Side-chain substitutions in a nanobody against a Caulobacter LuxR-family regulator

The starting design was a nanobody that lay against helices and loops of a LuxR-family transcriptional regulator from Caulobacter, using all three CDR loops and part of its framework. Nothing was measured: all structures were predicted, and each effect came from comparing computed interfaces.

Target sequence, possibly one domain of the protein: MTTRVLTPRLREVLILASDGLTAIQIGDALGLSYRTVNQYLSDAYKRLGARNRTQAVTIAVQRGEIPLARAAAE

Starting nanobody: QVQLVESGGGLVQAGGSLRLSCAASGSISNVDFLGWYRQAPGKQRELVAAILSNGKTYYADSVKGRFTLSRDNAKNTVYLQMNSLKPEDTAVYYCNVLRDEQYWGQGTQVTVSS

Predicted structure:
Amino acid sequence: MTTRVLTPRLREVLILASDGLTAIQIGDALGLSYRTVNQYLSDAYKRLGARNRTQAVTIAVQRGEIPLARAAAE
Amino acid sequence: QVQLVESGGGLVQAGGSLRLSCAASGSISNVDFLGWYRQAPGKQRELVAAILSNGKTYYADSVKGRFTLSRDNAKNTVYLQMNSLKPEDTAVYYCNVLRDEQYWGQGTQVTVSS
Repeated sequence: MTTRVLTPRLREVLILASDGLTAIQIGDALGLSYRTVNQYLSDAYKRLGARNRTQAVTIAVQRGEIPLARAAAE
Repeated sequence: QVQLVESGGGLVQAGGSLRLSCAASGSISNVDFLGWYRQAPGKQRELVAAILSNGKTYYADSVKGRFTLSRDNAKNTVYLQMNSLKPEDTAVYYCNVLRDEQYWGQGTQVTVSS
């Protein structure tokens, strides 16, 4: 059994956030209001034990729940 | 375990087109995330296009209208059609699949000359 704490929806929102999208931009992509996106982000932070977006992305990557940055290819 | 193999990269003149393929060794029909990233030398990786859970396709602003992401679930393959290519699109392109674990391909080089 995996120890993942993020739901697929929270993971998707956090992936887009990790690429620098604002809550409005994420909402446009997913068909959600930015208020709903901010609620998802807050929930993701709480589940990860993170204080902010940067820490949440770091923890989620470390846990393998969102994409890990690849080493640069030559 | 899923292996991903990108292909279709190469050298092309500005204004040209390329179609990238990402062949998966396993099913991609039920995944949490499926997308293409790119990384130019000395720059951070960026998300280029993704198939979202609502069935919509996300495109980065820099490629919107020029790139089209699609998939063929029967062939376990994801495609990125890149039209009207610019020198700024020069990068290594990676496909990414998030299922039980996170999977990346080896990358395919796209070079756009002016």

Numbering runs sequentially along each chain and follows no antibody scheme. In CDR1, Asp32 formed salt bridges with target Arg4 and Arg11, while Phe33 rested on target Ile15 and Pro67. CDR2 covered the helical surface around target Glu12, Leu16 and Leu30. CDR3 and framework residues gathered around the target loop from Ile66 to Ala69, and framework Leu47 met target Asp19. All substitutions were in the nanobody, and each variant was compared with the baseline, the best design up to that point.

1. The substitution p.Leu52Phe changed a CDR2 leucine that touched target Glu12, Ala29 and Leu30. The variant's predicted affinity came out ahead, and it became the baseline. Phe52 lay against target Glu12, Ile15 and Leu16, probably covering this largely nonpolar helix surface more fully. Nearby, binder Asn54 took over from Ser53 in hydrogen bonding to target Glu12, and binder Lys56 reached target Leu30.

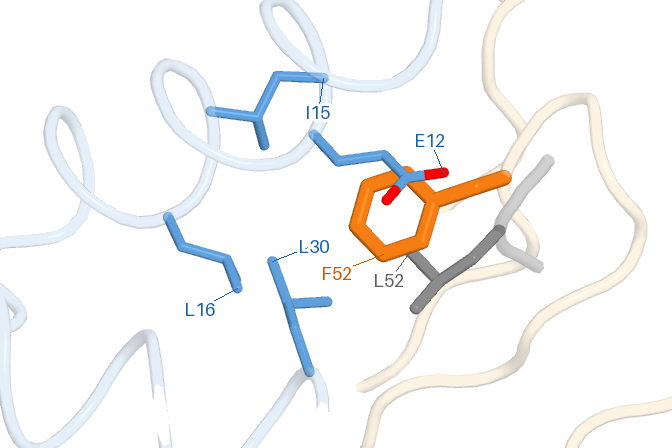
The p.Leu52Phe site by target Glu12, Ile15, Leu16 and Leu30, with the old binder superposed on the new pose (old side chain gray, new orange, target blue). Only one of the repeated predictions is pictured each time, with dashes for its possible hydrogen bonds; only those that persist from model to model count as bonds in the text.

2. Next, p.Phe52Lys and p.Tyr58His replaced that phenylalanine and a CDR2 tyrosine resting on target Leu16, Leu21 and Ala29. Together they produced a large loss in predicted binding. The complex could not be modelled reliably. Both brought more polar groups to a hydrophobic patch, a plausible cost that could not be divided between them.

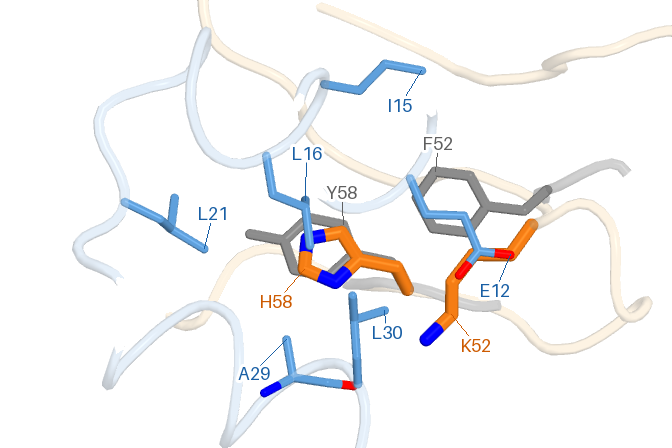
Overlay of p.Phe52Lys and p.Tyr58His on the baseline pose, near target Ile15, Leu16 and Leu21.

3. This variant combined p.Tyr58Lys, at the same tyrosine, with p.Asn96Gln, at a CDR3 residue touching target Pro67. The predicted consequence was greatly weakened binding, with no dependable placement on the target. A charge beside the target leucines may have been unfavorable, as may the longer amide beside the proline.

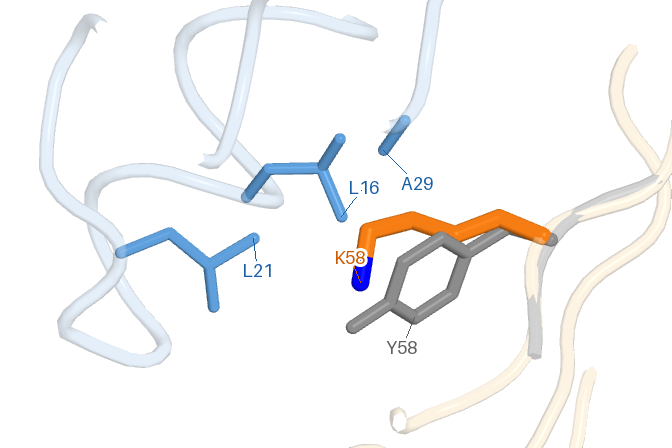
Overlay of p.Tyr58Lys on the baseline pose, near target Leu16, Leu21 and Ala29.

4. In CDR3, p.Leu98Lys replaced a leucine now touching target Ile66, and p.Arg99Tyr an arginine whose backbone hydrogen bonded to target Arg4. Predicted affinity fell far behind the baseline, and the binding position was uncertain. Trading a nonpolar contact for a charge was one possible cause, although the tyrosine could also have contributed.

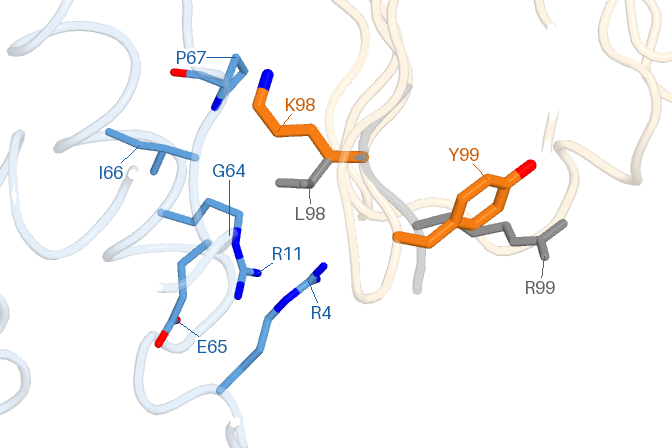
Overlay of p.Leu98Lys and p.Arg99Tyr on the baseline pose, near target Arg4, Arg11 and Ile66.

5. The substitution p.Gln102Asp altered a CDR3 glutamine that hydrogen bonded to the backbone of target Ile66 and Leu68 and touched Pro67 and Leu68. It produced a large loss in computed binding, leaving no trustworthy model. The shorter, charged side chain may have served that loop poorly in this particular background, but there were no contacts to confirm it.

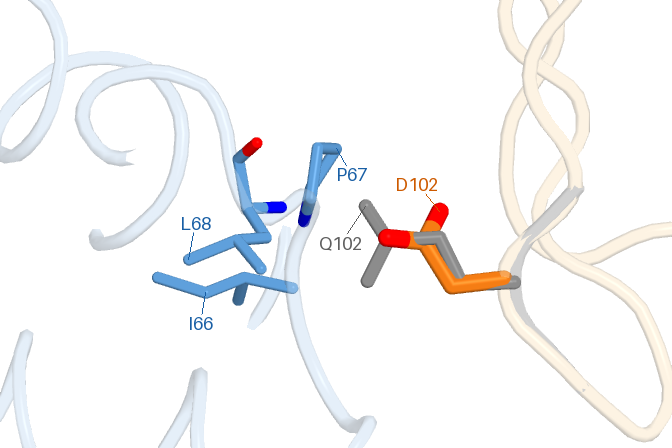
Overlay of p.Gln102Asp on the baseline pose, near target Ile66, Pro67 and Leu68.

6. With p.Phe52Val, a small branched residue replaced the ring on target Glu12, Ile15 and Leu16. The expected consequence was much weaker binding, and no clear arrangement emerged. Valine was probably too short to reach the helix, suggesting that hydrophobicity alone was insufficient.

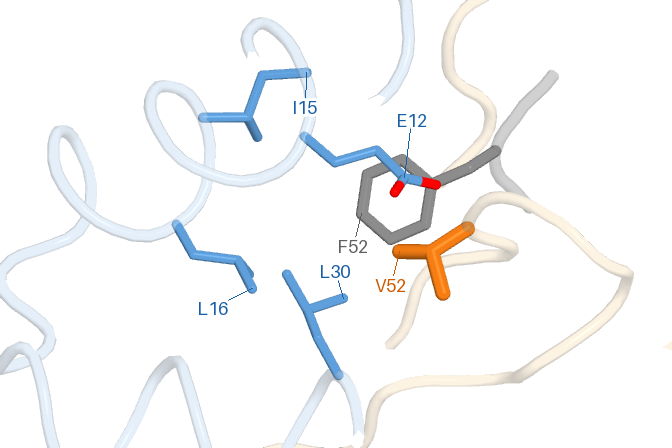
The p.Phe52Val site, with target Glu12, Ile15, Leu16 and Leu30.

7. The substitution p.Leu98Glu put an acid in place of the leucine against target Ile66. Modelled affinity came out far behind, without a reliable docking position. Although target Arg4 and Arg11 lay nearby, their charge apparently could not compensate for losing a nonpolar side chain.

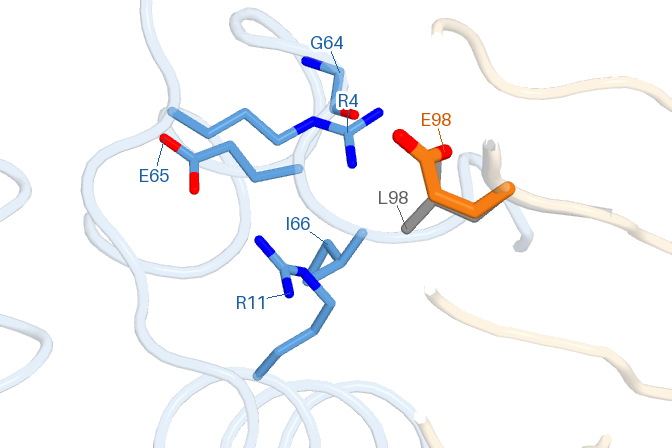
Overlay of p.Leu98Glu on the baseline pose, near target Arg4, Arg11 and Ile66.

8. Here p.Leu34Ile changed a CDR1 residue with no consistent target contact, and p.Arg99Glu changed the arginine bonded through its backbone to target Arg4. The pair produced a large loss in predicted binding. Ile34 also stayed clear of the target, while the Glu99 backbone bonded to target Arg11 instead. Binder Phe52 slid from target Ile15 toward Leu30, and binder Ser53 replaced Asn54 at target Glu12. Either substitution might have shifted the fit.

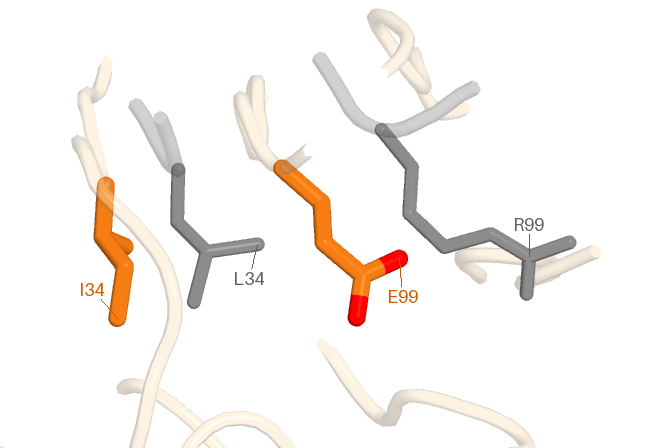
The p.Arg99Glu and p.Leu34Ile sites, with no target residue close enough to be drawn.

9. The substitutions p.Phe33Tyr and p.Leu98Ile altered the ring on target Ile15 and Pro67 and the leucine on target Ile66. The predicted consequence was weakened binding. Tyr33 kept both partners, but Ile98 moved to target Arg11 and Pro67, and binder Phe52 again lost target Ile15. The surface seemed sensitive to small changes in shape, whether from the hydroxyl or the altered branching.

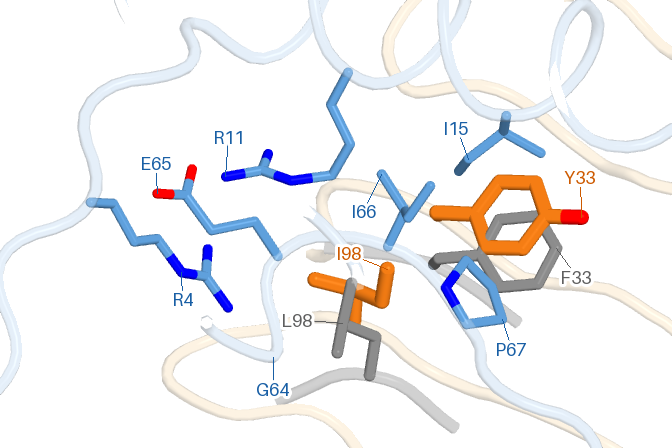
The p.Leu98Ile and p.Phe33Tyr sites, with target Arg11, Ile15, Ile66 and Pro67.

10. This variant paired p.Tyr58Ile, at the ring spanning target Leu16, Leu21 and Ala29, with p.Asp100Tyr, at a CDR3 residue that only grazed target Met1 and Arg4. Its computed affinity came out far behind. The Tyr100 backbone bonded to target Arg4, but Ile58 reached only Leu16, and framework Arg45 and Trp104 lost target Ala69. Reduced nonpolar coverage was a likely contributor.

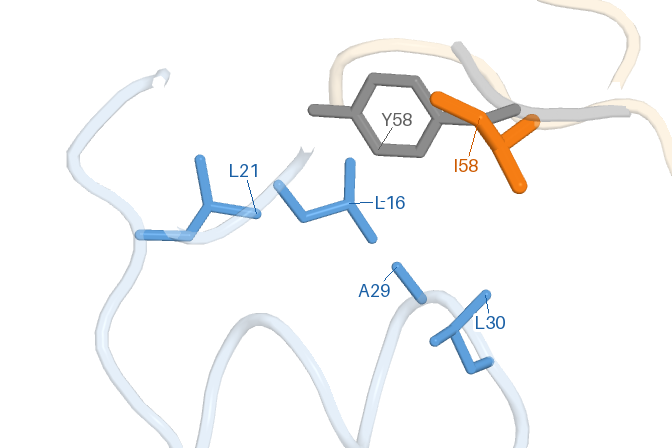
The p.Tyr58Ile site, with target Leu16, Leu21, Ala29 and Leu30.

11. The substitution p.Lys56Arg changed the CDR2 lysine touching target Leu30. It produced a gain in predicted binding and was carried into the baseline. Arg56 formed a salt bridge with target Glu12, which may have outweighed its closeness to the positively charged target Arg9.

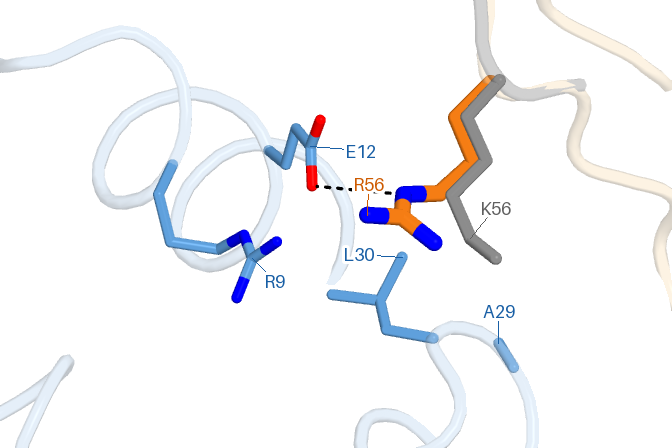
The p.Lys56Arg site, with target Arg9, Glu12, Ala29 and Leu30.

12. Next, p.Asn54Ser changed the CDR2 residue hydrogen bonded to target Glu12, while p.Gln102Asp changed the glutamine touching target Pro67 and Leu68 and bonded to the Leu68 backbone. The predicted consequence was strengthened binding, and both entered the baseline. Ser54 kept the bond to Glu12, and Asp102 kept the Pro67 contact and the backbone bond. These contacts did not explain the gain. Given variant 5, the effect of Asp102 apparently depended on context, perhaps on Ser54 or Arg56.

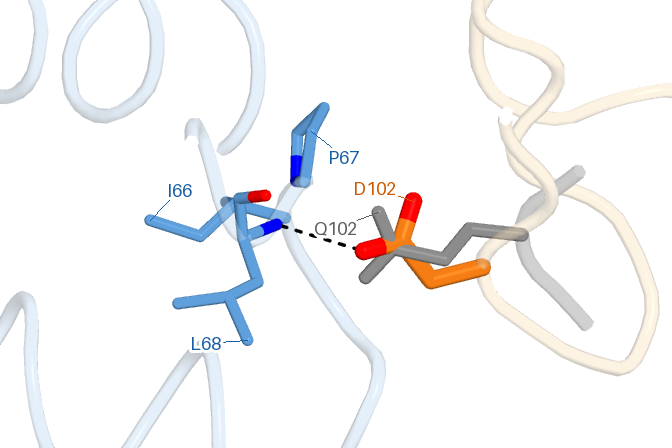
The p.Gln102Asp site, with target Ile66, Pro67 and Leu68.

13. The substitution p.Arg56Ser removed the arginine that paired with target Glu12, touched Leu30 and lay near Arg9. Predicted affinity came out about even, and the baseline kept Arg56. Serine made no lasting target contact, so the salt bridge seemed dispensable in this background, perhaps because repulsion from Arg9 disappeared with it.

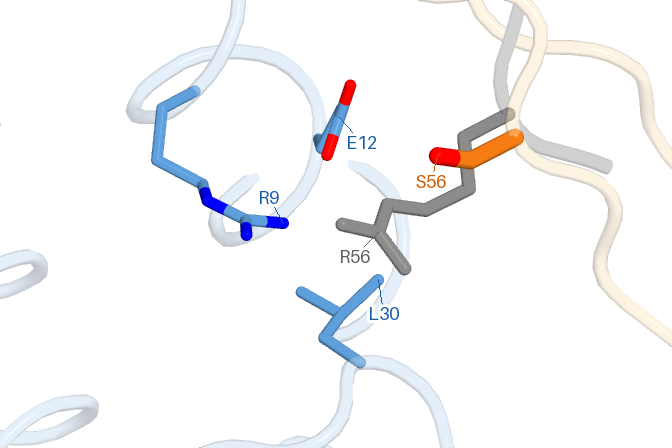
The p.Arg56Ser site, with target Arg9, Glu12 and Leu30.

14. With p.Asn96Phe, an aromatic ring replaced the asparagine against target Pro67. This produced a large loss in modelled binding. Phe96 only brushed the proline, suggesting that the space could not accommodate the ring in a useful orientation.

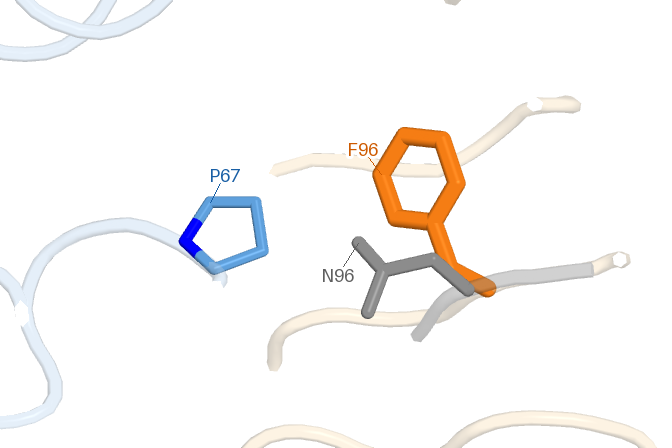
The p.Asn96Phe site, with target Pro67.

15. The substitutions p.Phe52Met and p.Arg56Leu replaced the ring on target Glu12, Ile15 and Leu16 and the arginine paired with Glu12. The expected consequence was weakened binding. Met52 touched target Glu12 and Leu30, much as the original leucine had, and Leu56 merely skimmed Ala29. Binder Ser53 displaced Ser54 at Glu12. Since serine had been tolerated at 56, losing the ring was the likelier cause, though it was not isolated.

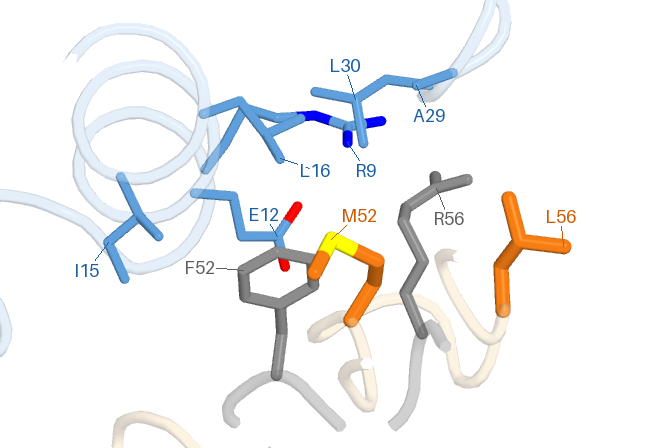
The p.Phe52Met and p.Arg56Leu sites, with target Glu12, Ile15, Leu16, Ala29 and Leu30.

16. Here p.Tyr58Phe removed the hydroxyl from the ring on target Leu16, Leu21 and Ala29, and p.Asn96Gln lengthened the residue on target Pro67. Predicted affinity came out behind the baseline. Both new residues kept the same partners, so the contacts left the loss unexplained.

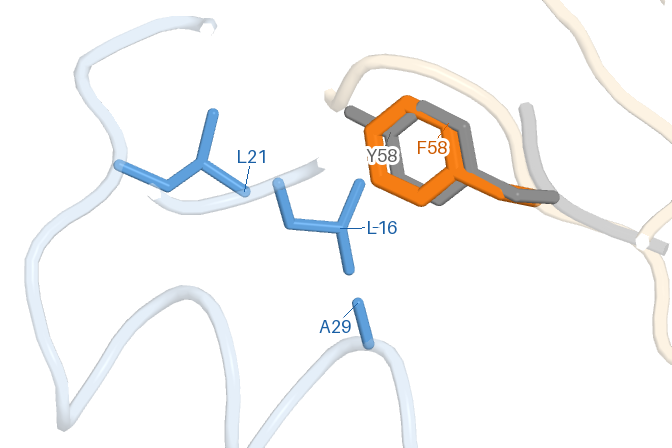
The p.Tyr58Phe site, with target Leu16, Leu21 and Ala29.

17. The substitution p.Leu98Gln placed a neutral amide where leucine touched target Ile66. It produced a large loss in computed binding, and the nanobody could not be placed with certainty. Polarity, even without charge, appeared unsuited to this site.

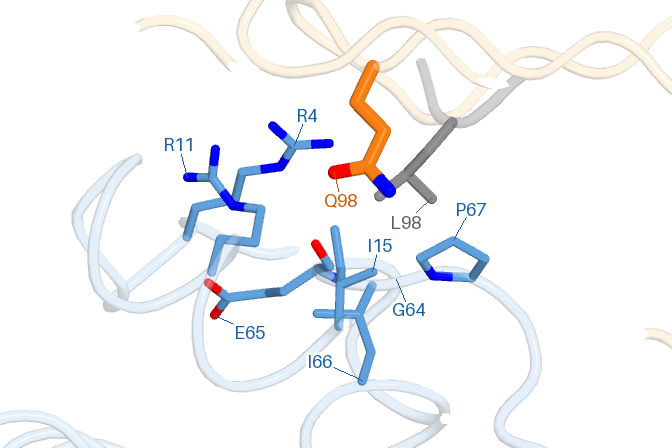
The p.Leu98Gln site, with target Arg11, Ile15, Ile66 and Pro67.

18. With p.Leu98Arg, the same leucine on target Ile66 became a long, basic residue. The predicted consequence was greatly weakened binding, again with an unresolved binding position. This agreed with the inference that position 98 needed a nonpolar side chain.

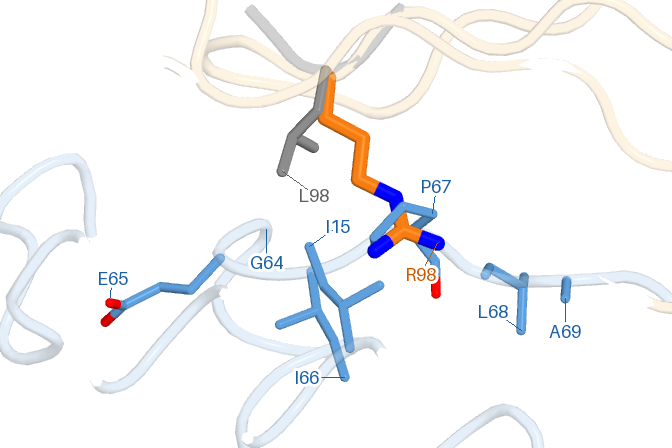
Overlay of p.Leu98Arg on the baseline pose, near target Glu65, Ile66 and Pro67.

19. The substitution p.Ser54Ile replaced the serine hydrogen bonded to target Glu12. Modelled affinity came out far behind. Ile54 touched target Pro8 and Glu12 but lost the hydrogen bond. Unlike serine or asparagine, it probably covered the carboxylate without offering a polar partner.

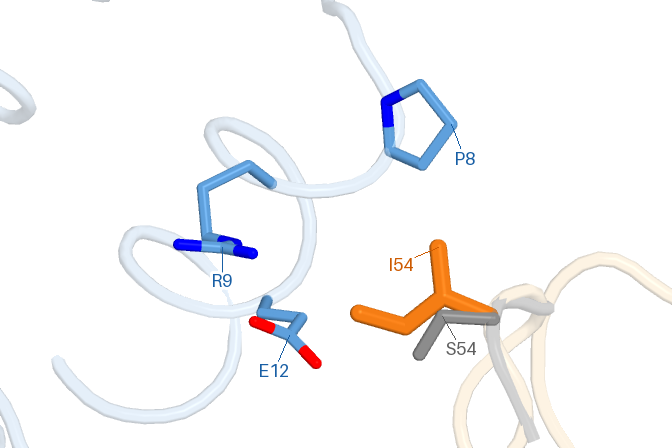
The p.Ser54Ile site, with target Pro8, Arg9 and Glu12.

The best design overall was variant 12, carrying p.Leu52Phe, p.Asn54Ser, p.Lys56Arg and p.Gln102Asp. Its interface was modelled with confidence, and its predicted binding was far better than that of the starting design.

Final nanobody: QVQLVESGGGLVQAGGSLRLSCAASGSISNVDFLGWYRQAPGKQRELVAAIFSSGRTYYADSVKGRFTLSRDNAKNTVYLQMNSLKPEDTAVYYCNVLRDEDYWGQGTQVTVSS

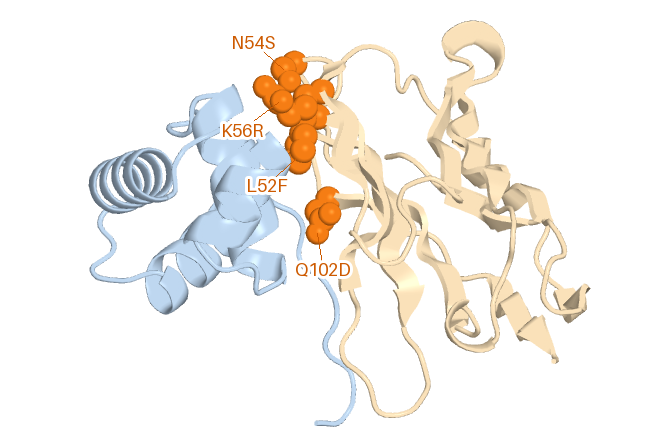
The whole final complex, with the target pale blue, the binder pale orange and the side chains that differ from the start as orange spheres.

Against this target, the predictions favored broad nonpolar coverage of the helices, with Phe52 on target Ile15 and Leu16 and Tyr58 on target Leu16, Leu21 and Ala29. Target Glu12 was best served by a small hydrogen bond donor at binder position 54, while position 56 accepted arginine or serine. Along the target loop, the models preferred Leu98 against Ile66 and compact Asn96 against Pro67, with Asp102 favored only alongside Ser54 and Arg56. Binder Phe33 and Arg99 were changed only in pairs, and the Asp32 salt bridges to target Arg4 and Arg11 persisted but were never tested. The predictions argued against smaller side chains at 52, polar or charged ones at 98, a bulky ring at 96 and a branched hydrophobe at 54, and, less directly, against removing the ring at 58.